The starting design is a 121-residue nanobody directed at a bacterial GIY-YIG nuclease family protein.

Target: MRTCYVYILSSQTRTLYVGVTSDLSRRMAEHRAKIGSRFAAKYNVTRLVHVESFDSISEAIIREKQIKGWRRSKKLALIRMHNPRWRDLADEP

Starting design: EVQLVESGGGLVQPGGSLRLSCAASGRLSSNTIMGWFRQAPGKGRELVASIYRSLGITYYPDSVEGRFTISRDNAKRMVYLQMNSLRAEDTAVYYCAAISPANPGDYPDYWGQGTQVTVSS

In silico complex, binder last:
Amino acid sequence: MRTCYVYILSSQTRTLYVGVTSDLSRRMAEHRAKIGSRFAAKYNVTRLVHVESFDSISEAIIREKQIKGWRRSKKLALIRMHNPRWRDLADEP
Amino acid sequence: EVQLVESGGGLVQPGGSLRLSCAASGRLSSNTIMGWFRQAPGKGRELVASIYRSLGITYYPDSVEGRFTISRDNAKRMVYLQMNSLRAEDTAVYYCAAISPANPGDYPDYWGQGTQVTVSS
């Protein structure tokens, strides 16, 4: 059994990036070091504002594609319902 | 279909404490966000605490941060709100809510019936 994560990163200007990973801690460290995504590095898109967990990679990939296809306003609504301050969830205890 | 039932409301003096409970039944995914909202007379519902079921990540607005604590027991399908240092402005009907990320909108998908909290000297 392998837990997989779909996540949304945000810049200070709320430019959004949607990704999927099987190792969230390592992936967040890579984004902070600007490794693994030129888009995230170029636009400083490193703040983890939303995360979802799944028991299978197939489910996670389907969800990632679904969220990527949403209009920006729907992605923002998803985040605002539980993280209206846009806090970095990677820094939560 | 999800059903939410709140309990623990009541009358309390300013500075007092109260613990609300929310029992959830039906289908809940691990990605469900549970929340407490309140509605004072003549006002809209406002979020006062939320918790991400799987990861335990919490959020509080400034008006209650440091005074209210949300927690969960996933095995018992319970969500709790510990309210300390209560003030008259905390008087409201408190609702448990479930936020499914499947089709996000402006409001949670499921609501309890509400429990009255009254802070009065």

All structures and binding outcomes here come from computation, not measurement. Numbering is sequential along each chain, and residues belong to the binder unless assigned to the target.

N31 in CDR1 and Y52 in CDR2 hydrogen-bond to the backbone of the target strand V51–S53. Y59 lies against a target loop, whose R85 and R87 form salt bridges with the binder's framework. CDR3 meets the target's helices, with P104 against target W70, K74 and L78.

## Variant 1

S54T alters a CDR2 serine that grazes target S53, and P104K replaces the proline against target W70, K74 and L78. The pair reduces predicted affinity. No reliable binding mode emerges. Lysine may be repelled by target K74, though the two effects cannot be separated.

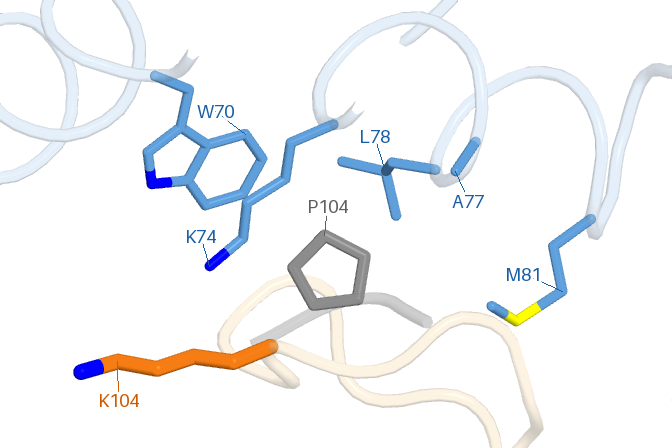
P104K near target W70, K74 and L78, with the old side chain gray, the new one orange and target residues blue. Each close-up shows one of several predicted models, with close polar atoms joined by dashes; a bond that most other predictions lack is treated as absent in the text.

## Variant 2

L55M changes a CDR2 contact with target V51, while P101W replaces a CDR3 proline that touches target E52 and hydrogen-bonds through its backbone to target R63. Predicted binding is reduced. The binder's placement is uncertain, possibly because CDR3 loses proline's rigidity.

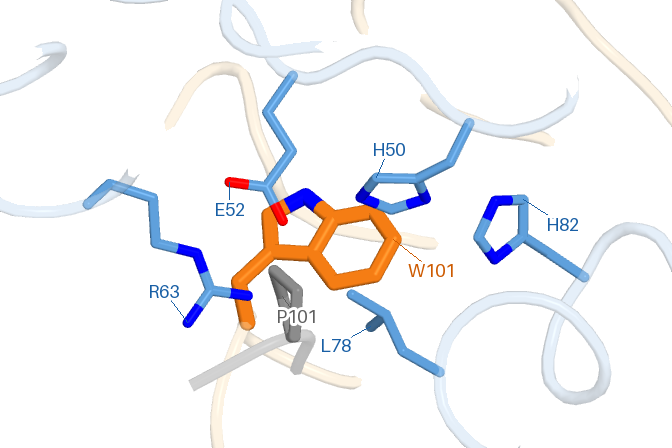
P101W near target H50, E52, R63, L78 and H82.

## Variant 3

Y52V removes the tyrosine bonded to the backbone of target V51 and E52, and P101Q replaces the proline beside target E52. Against the starting design, this variant loses on modelled affinity. It docks ambiguously, and valine's inability to make tyrosine's hydrogen bonds may contribute.

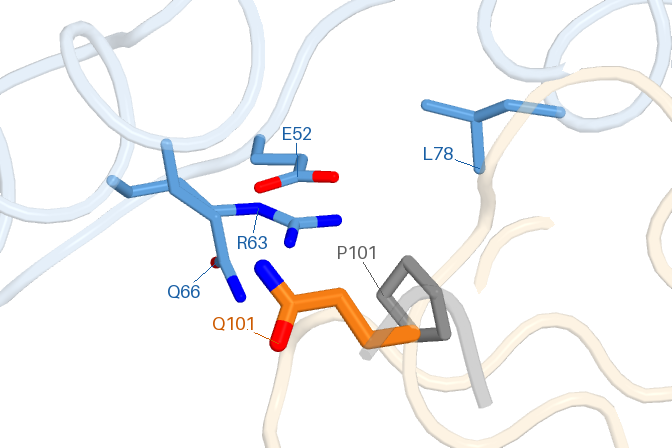
P101Q, superimposed on the earlier pose, near target E52, R63, Q66 and L78.

## Variant 4

Y59F takes the hydroxyl from the CDR2 ring resting on target P84 and R85. It would seem that this leaves predicted affinity lower. No dependable complex results. The hydroxyl appears to matter, although the starting contacts do not show why.

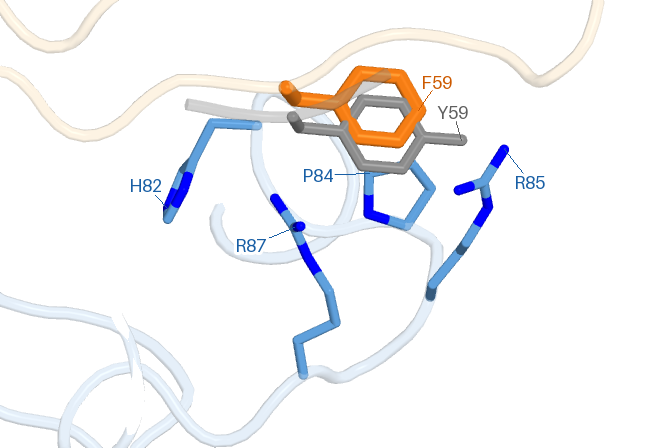
Y59F near target H82, P84, R85 and R87.

## Variant 5

S54G and Y107G remove side chains that brush target S53 and M81, from CDR2 and CDR3 respectively. According to the prediction, the binder holds the target better, and both swaps carry forward. Neither glycine makes a lasting contact. P104 gains target A77, while N103 loses its hydrogen bond to target K74 and P108 leaves target M81. Added flexibility may let the loops settle differently.

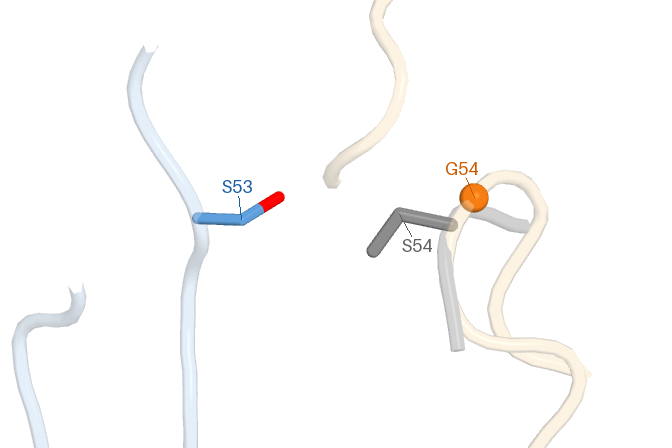
S54G beside target S53.

## Variant 6

Y59W enlarges the ring on target P84 and R85, and P104L replaces the proline against target W70, K74, A77 and L78. Together they greatly reduce predicted affinity. The binder finds no clear seat, perhaps because one or both sites lack room.

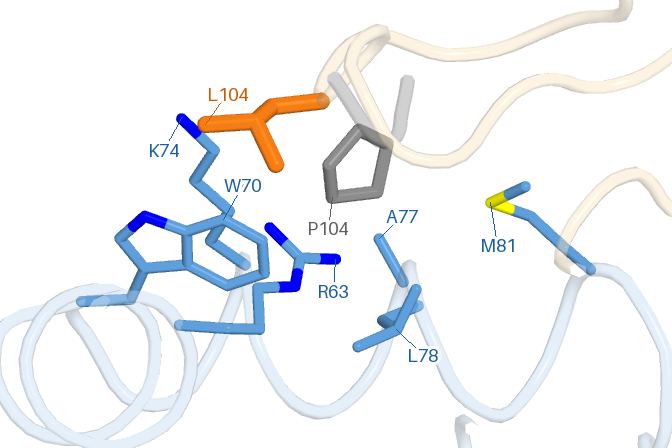
P104L, superimposed on the earlier pose, near target W70, K74, A77 and L78.

## Variant 7

G54D in CDR2 and D106R in CDR3 change residues without persistent target contacts. Predicted binding improves, making this the best design so far. D54 hydrogen-bonds to target S53, while R106 has no regular partner. S50 gains a bond to the backbone of target H82, Y52 reaches target L89, and Y59 reaches target N83. A better-seated CDR2 is plausible, but neither swap can be credited alone.

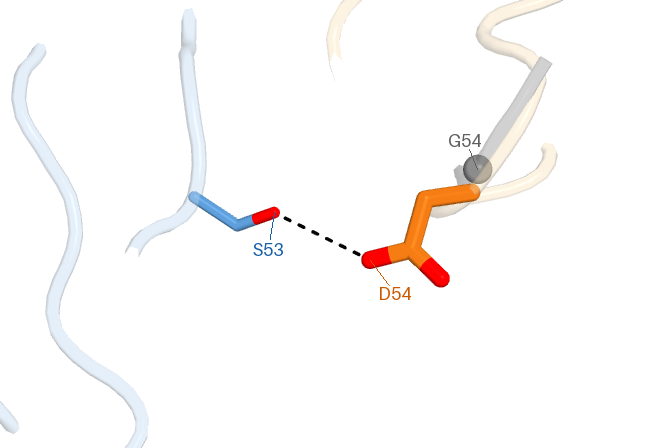
G54D beside target S53.

## Variant 8

D54A removes the carboxylate bonded to target S53, and P101A removes the ring against target E52. Against the best design so far, the variant loses heavily on computed affinity. Its position is unresolved, which may reflect a missing polar anchor, a looser CDR3 or both.

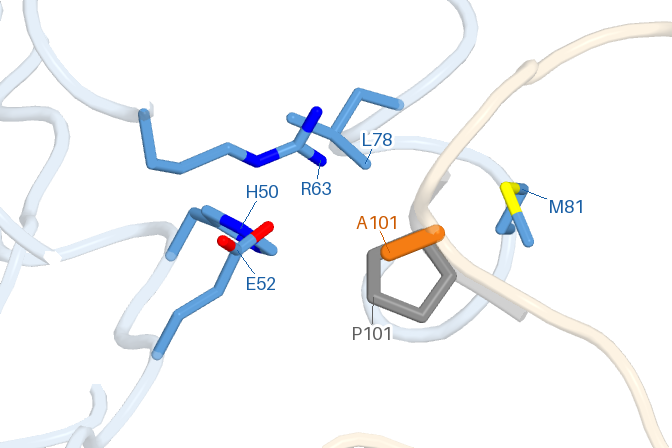
P101A near target H50, E52, R63, L78 and M81.

## Variant 9

T58Y replaces a CDR2 threonine hydrogen-bonded to target E92, and I99M changes a CDR3 contact with target M81. The swaps appear to leave predicted affinity lower. Y58 only skims target P93, as M99 does target M81. Although I33 gains target M81, framework L47 leaves target H82 and P84, and S50 loses its bond. Trading firm contacts for glancing ones probably explains the decline.

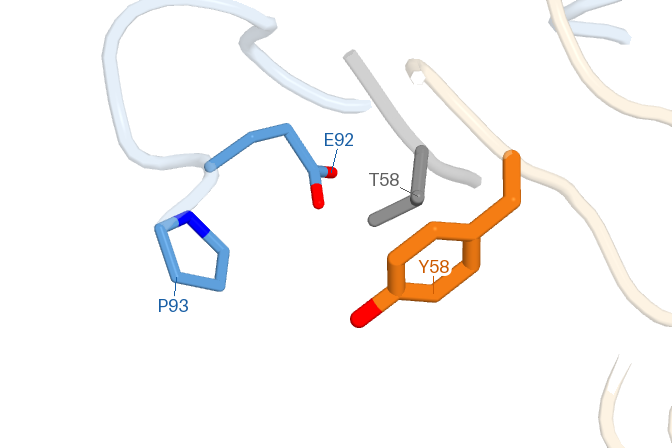
T58Y near target E92 and P93.

## Variant 10

I57H replaces a CDR2 residue lying on target L89, and G105Y adds a ring where CDR3 grazes target A77 and M81. The prediction makes this binder worse at holding the target. H57 bonds to the backbone of target L89 and D91, and Y105 to that of target K74. However, the binder shifts, gaining framework bonds to target R85 while L47, S50 and Y59 lose contacts along target H82–P84. Those losses may outweigh the gains.

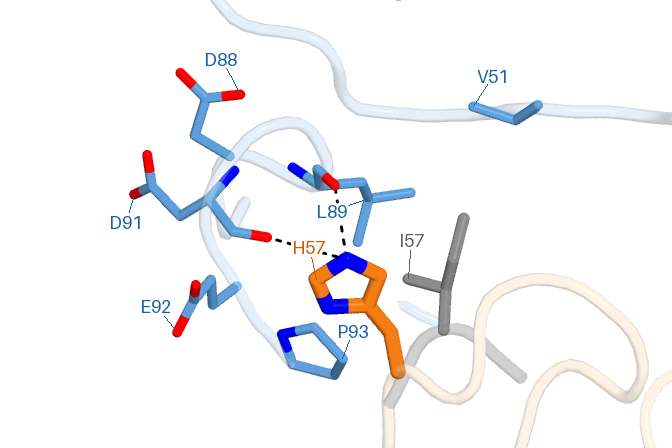
I57H near target L89, D91 and P93.

## Variant 11

P101F replaces the proline at target E52 and R63, and G105L the glycine near target A77 and M81. The substitutions reduce modelled affinity. F101 keeps proline's contacts and adds target H50, L78 and H82, while L105 meets target K74. Elsewhere, S50 loses its bond to target H82, and Y60 and D62 lose theirs to target R87. Extra CDR3 bulk may thus disturb distant polar contacts.

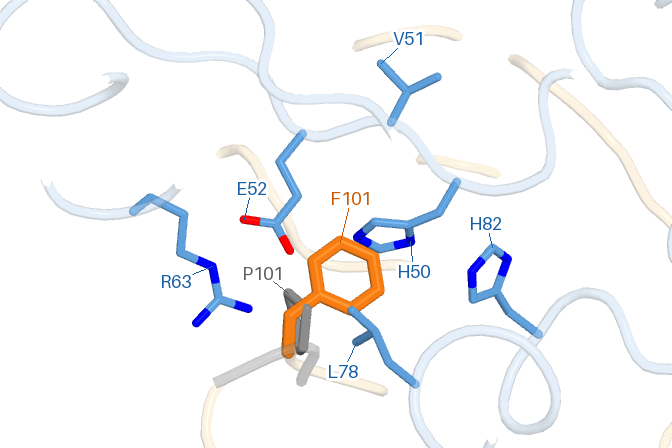
P101F near target H50, E52, R63, L78 and H82.

## Variant 12

Y52D replaces the ring against target V51, H82 and L89, and P104F the proline against target W70, K74, A77, L78 and M81. Predicted binding is sharply reduced. No trustworthy arrangement appears. A charge among largely nonpolar neighbours and crowding at position 104 are both possible causes.

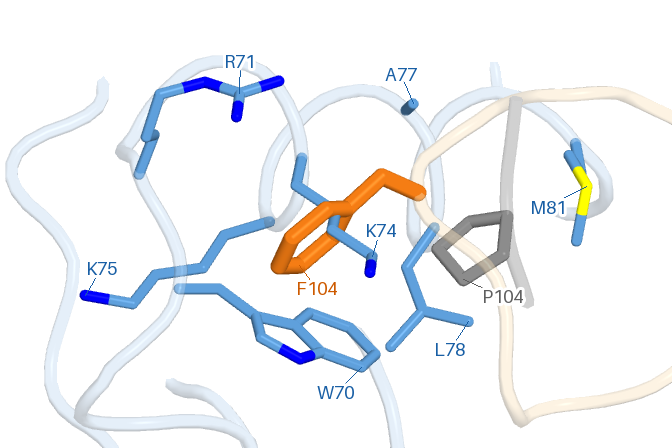
P104F, superimposed on the earlier pose, near target W70, K74, L78 and M81.

## Variant 13

A102V enlarges a CDR3 alanine in marginal contact with target R63 and W70. The variant wins on predicted affinity and becomes the best design so far. The V102 backbone hydrogen-bonds to target R63, N103 regains target K74, and Y59 bonds to the backbone of target R85, though P104 leaves target A77. Branched valine may favor a loop shape that presents the backbone well.

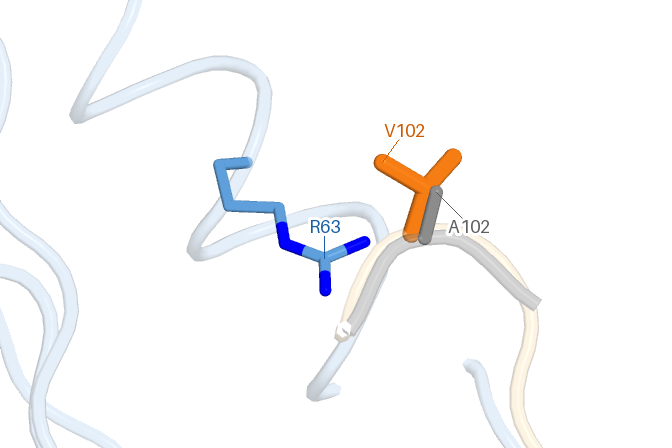
A102V beside target R63.

## Variant 14

N31T changes the CDR1 asparagine that touches target E52 and bonds to the backbone of target S53. This would seem to leave computed affinity far lower. The complex is poorly defined, suggesting that threonine's shorter reach cannot replace the amide at this strand.

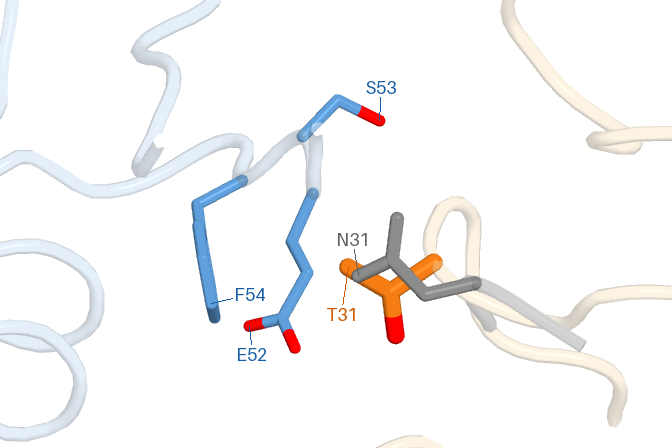
N31T near target E52, S53 and F54.

## Variant 15

N31W replaces the same strand-bound amide, and P104S the proline against target W70, K74, L78 and M81. According to the prediction, the binder becomes much worse at holding the target. No convincing fit is found. Loss of the amide bond, of proline's nonpolar surface or of both could be responsible.

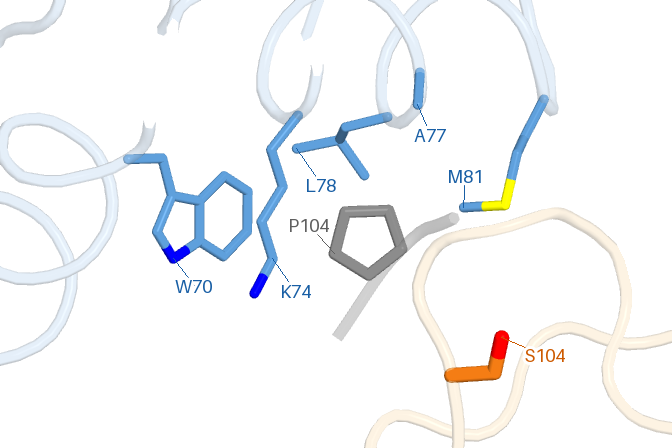
P104S, superimposed on the earlier pose, near target W70, K74, L78 and M81.

## Variant 16

S100Y enlarges a CDR3 serine that scarcely reaches target M81. The swap strongly reduces predicted affinity. Y100 finds no stable target partner, and P104 loses target M81. The ring may distort the loop, but these small contact changes do not explain so large a drop.

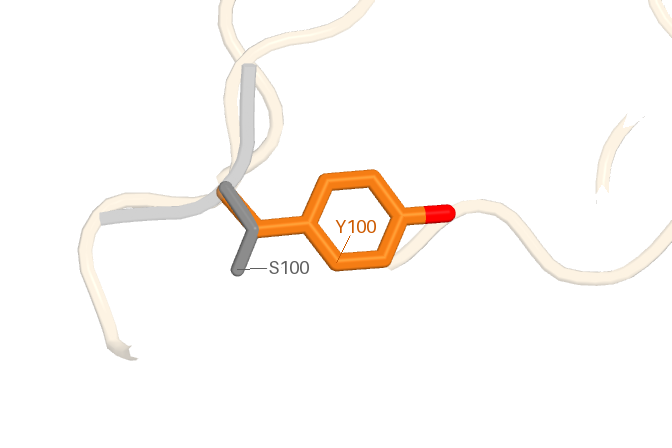
S100Y, with no target residue near enough to draw.

## Variant 17

Y52V removes a tyrosine hydrogen-bonded to target H50 and V51, and Y59D removes another spread across target N83, P84, R85 and R87. Against the best design so far, the variant loses badly on expected affinity. It cannot be placed reliably, presumably because small side chains cannot cover the same surface.

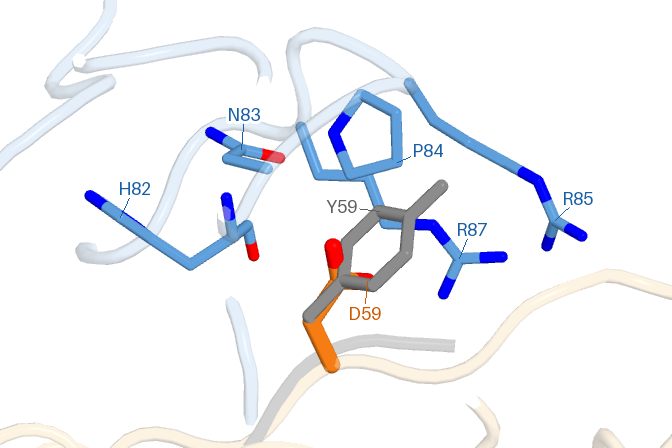
Y59D near target N83, P84, R85 and R87.

## Variant 18

I99L moves the branch point of the side chain against target M81 and H82, and P104L replaces the proline at target W70, K74, L78 and M81. Modelled affinity appears far lower. The docking is uncertain, which hints that shape matters here beyond hydrophobicity.

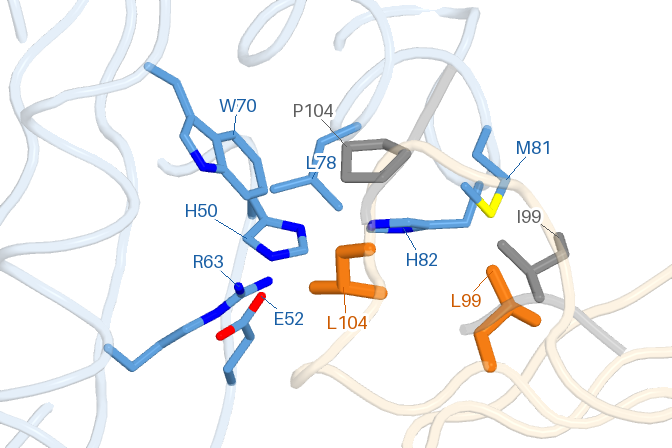
P104L and I99L near target W70, L78, M81 and H82.

## What the predictions favor

Variant 13 is the best design overall, with predicted binding far better than at the start. It carries S54D, A102V, D106R and Y107G.

Final design: EVQLVESGGGLVQPGGSLRLSCAASGRLSSNTIMGWFRQAPGKGRELVASIYRDLGITYYPDSVEGRFTISRDNAKRMVYLQMNSLRAEDTAVYYCAAISPVNPGRGPDYWGQGTQVTVSS

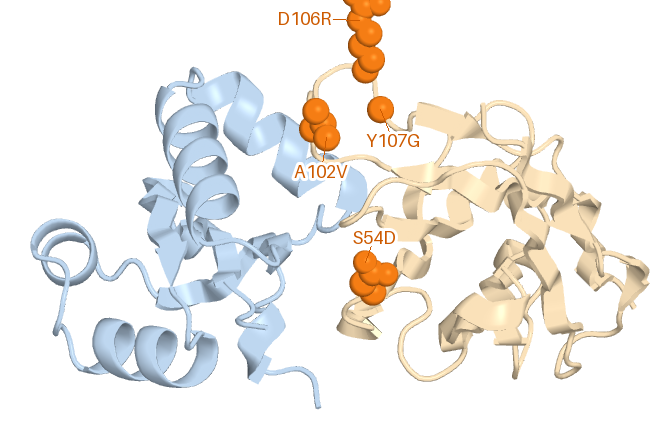
The final complex, with the target pale blue, the binder pale orange and side chains that differ from the start as orange spheres.

The predictions favor keeping the central contacts and adjusting their lightly engaged neighbours. Along target H50–S53, they favor hydrogen-bonding side chains: asparagine at 31 and tyrosine at 52, supported by nonpolar L55 on target V51 and I57 on target L89. Target H82 is met by I33, L47 and S50. The adjoining loop prefers tyrosine to phenylalanine at 59, while acidic D62 and E65 pair with target R87.

Against the target's helices, the predictions favor compact, mostly nonpolar CDR3 residues: I99, P101, V102 and P104, with backbone bonds to target R63 and N103 bonded to target K74. Every variant replacing either proline fares worse, although each includes a second swap. The changes to avoid are removing the amide or tyrosine anchors and adding bulk at 100, and probably at 101, 104 or 105. Extra local contacts do not improve predicted binding in the variants that also loosen the hold on target H82 and its adjoining loop.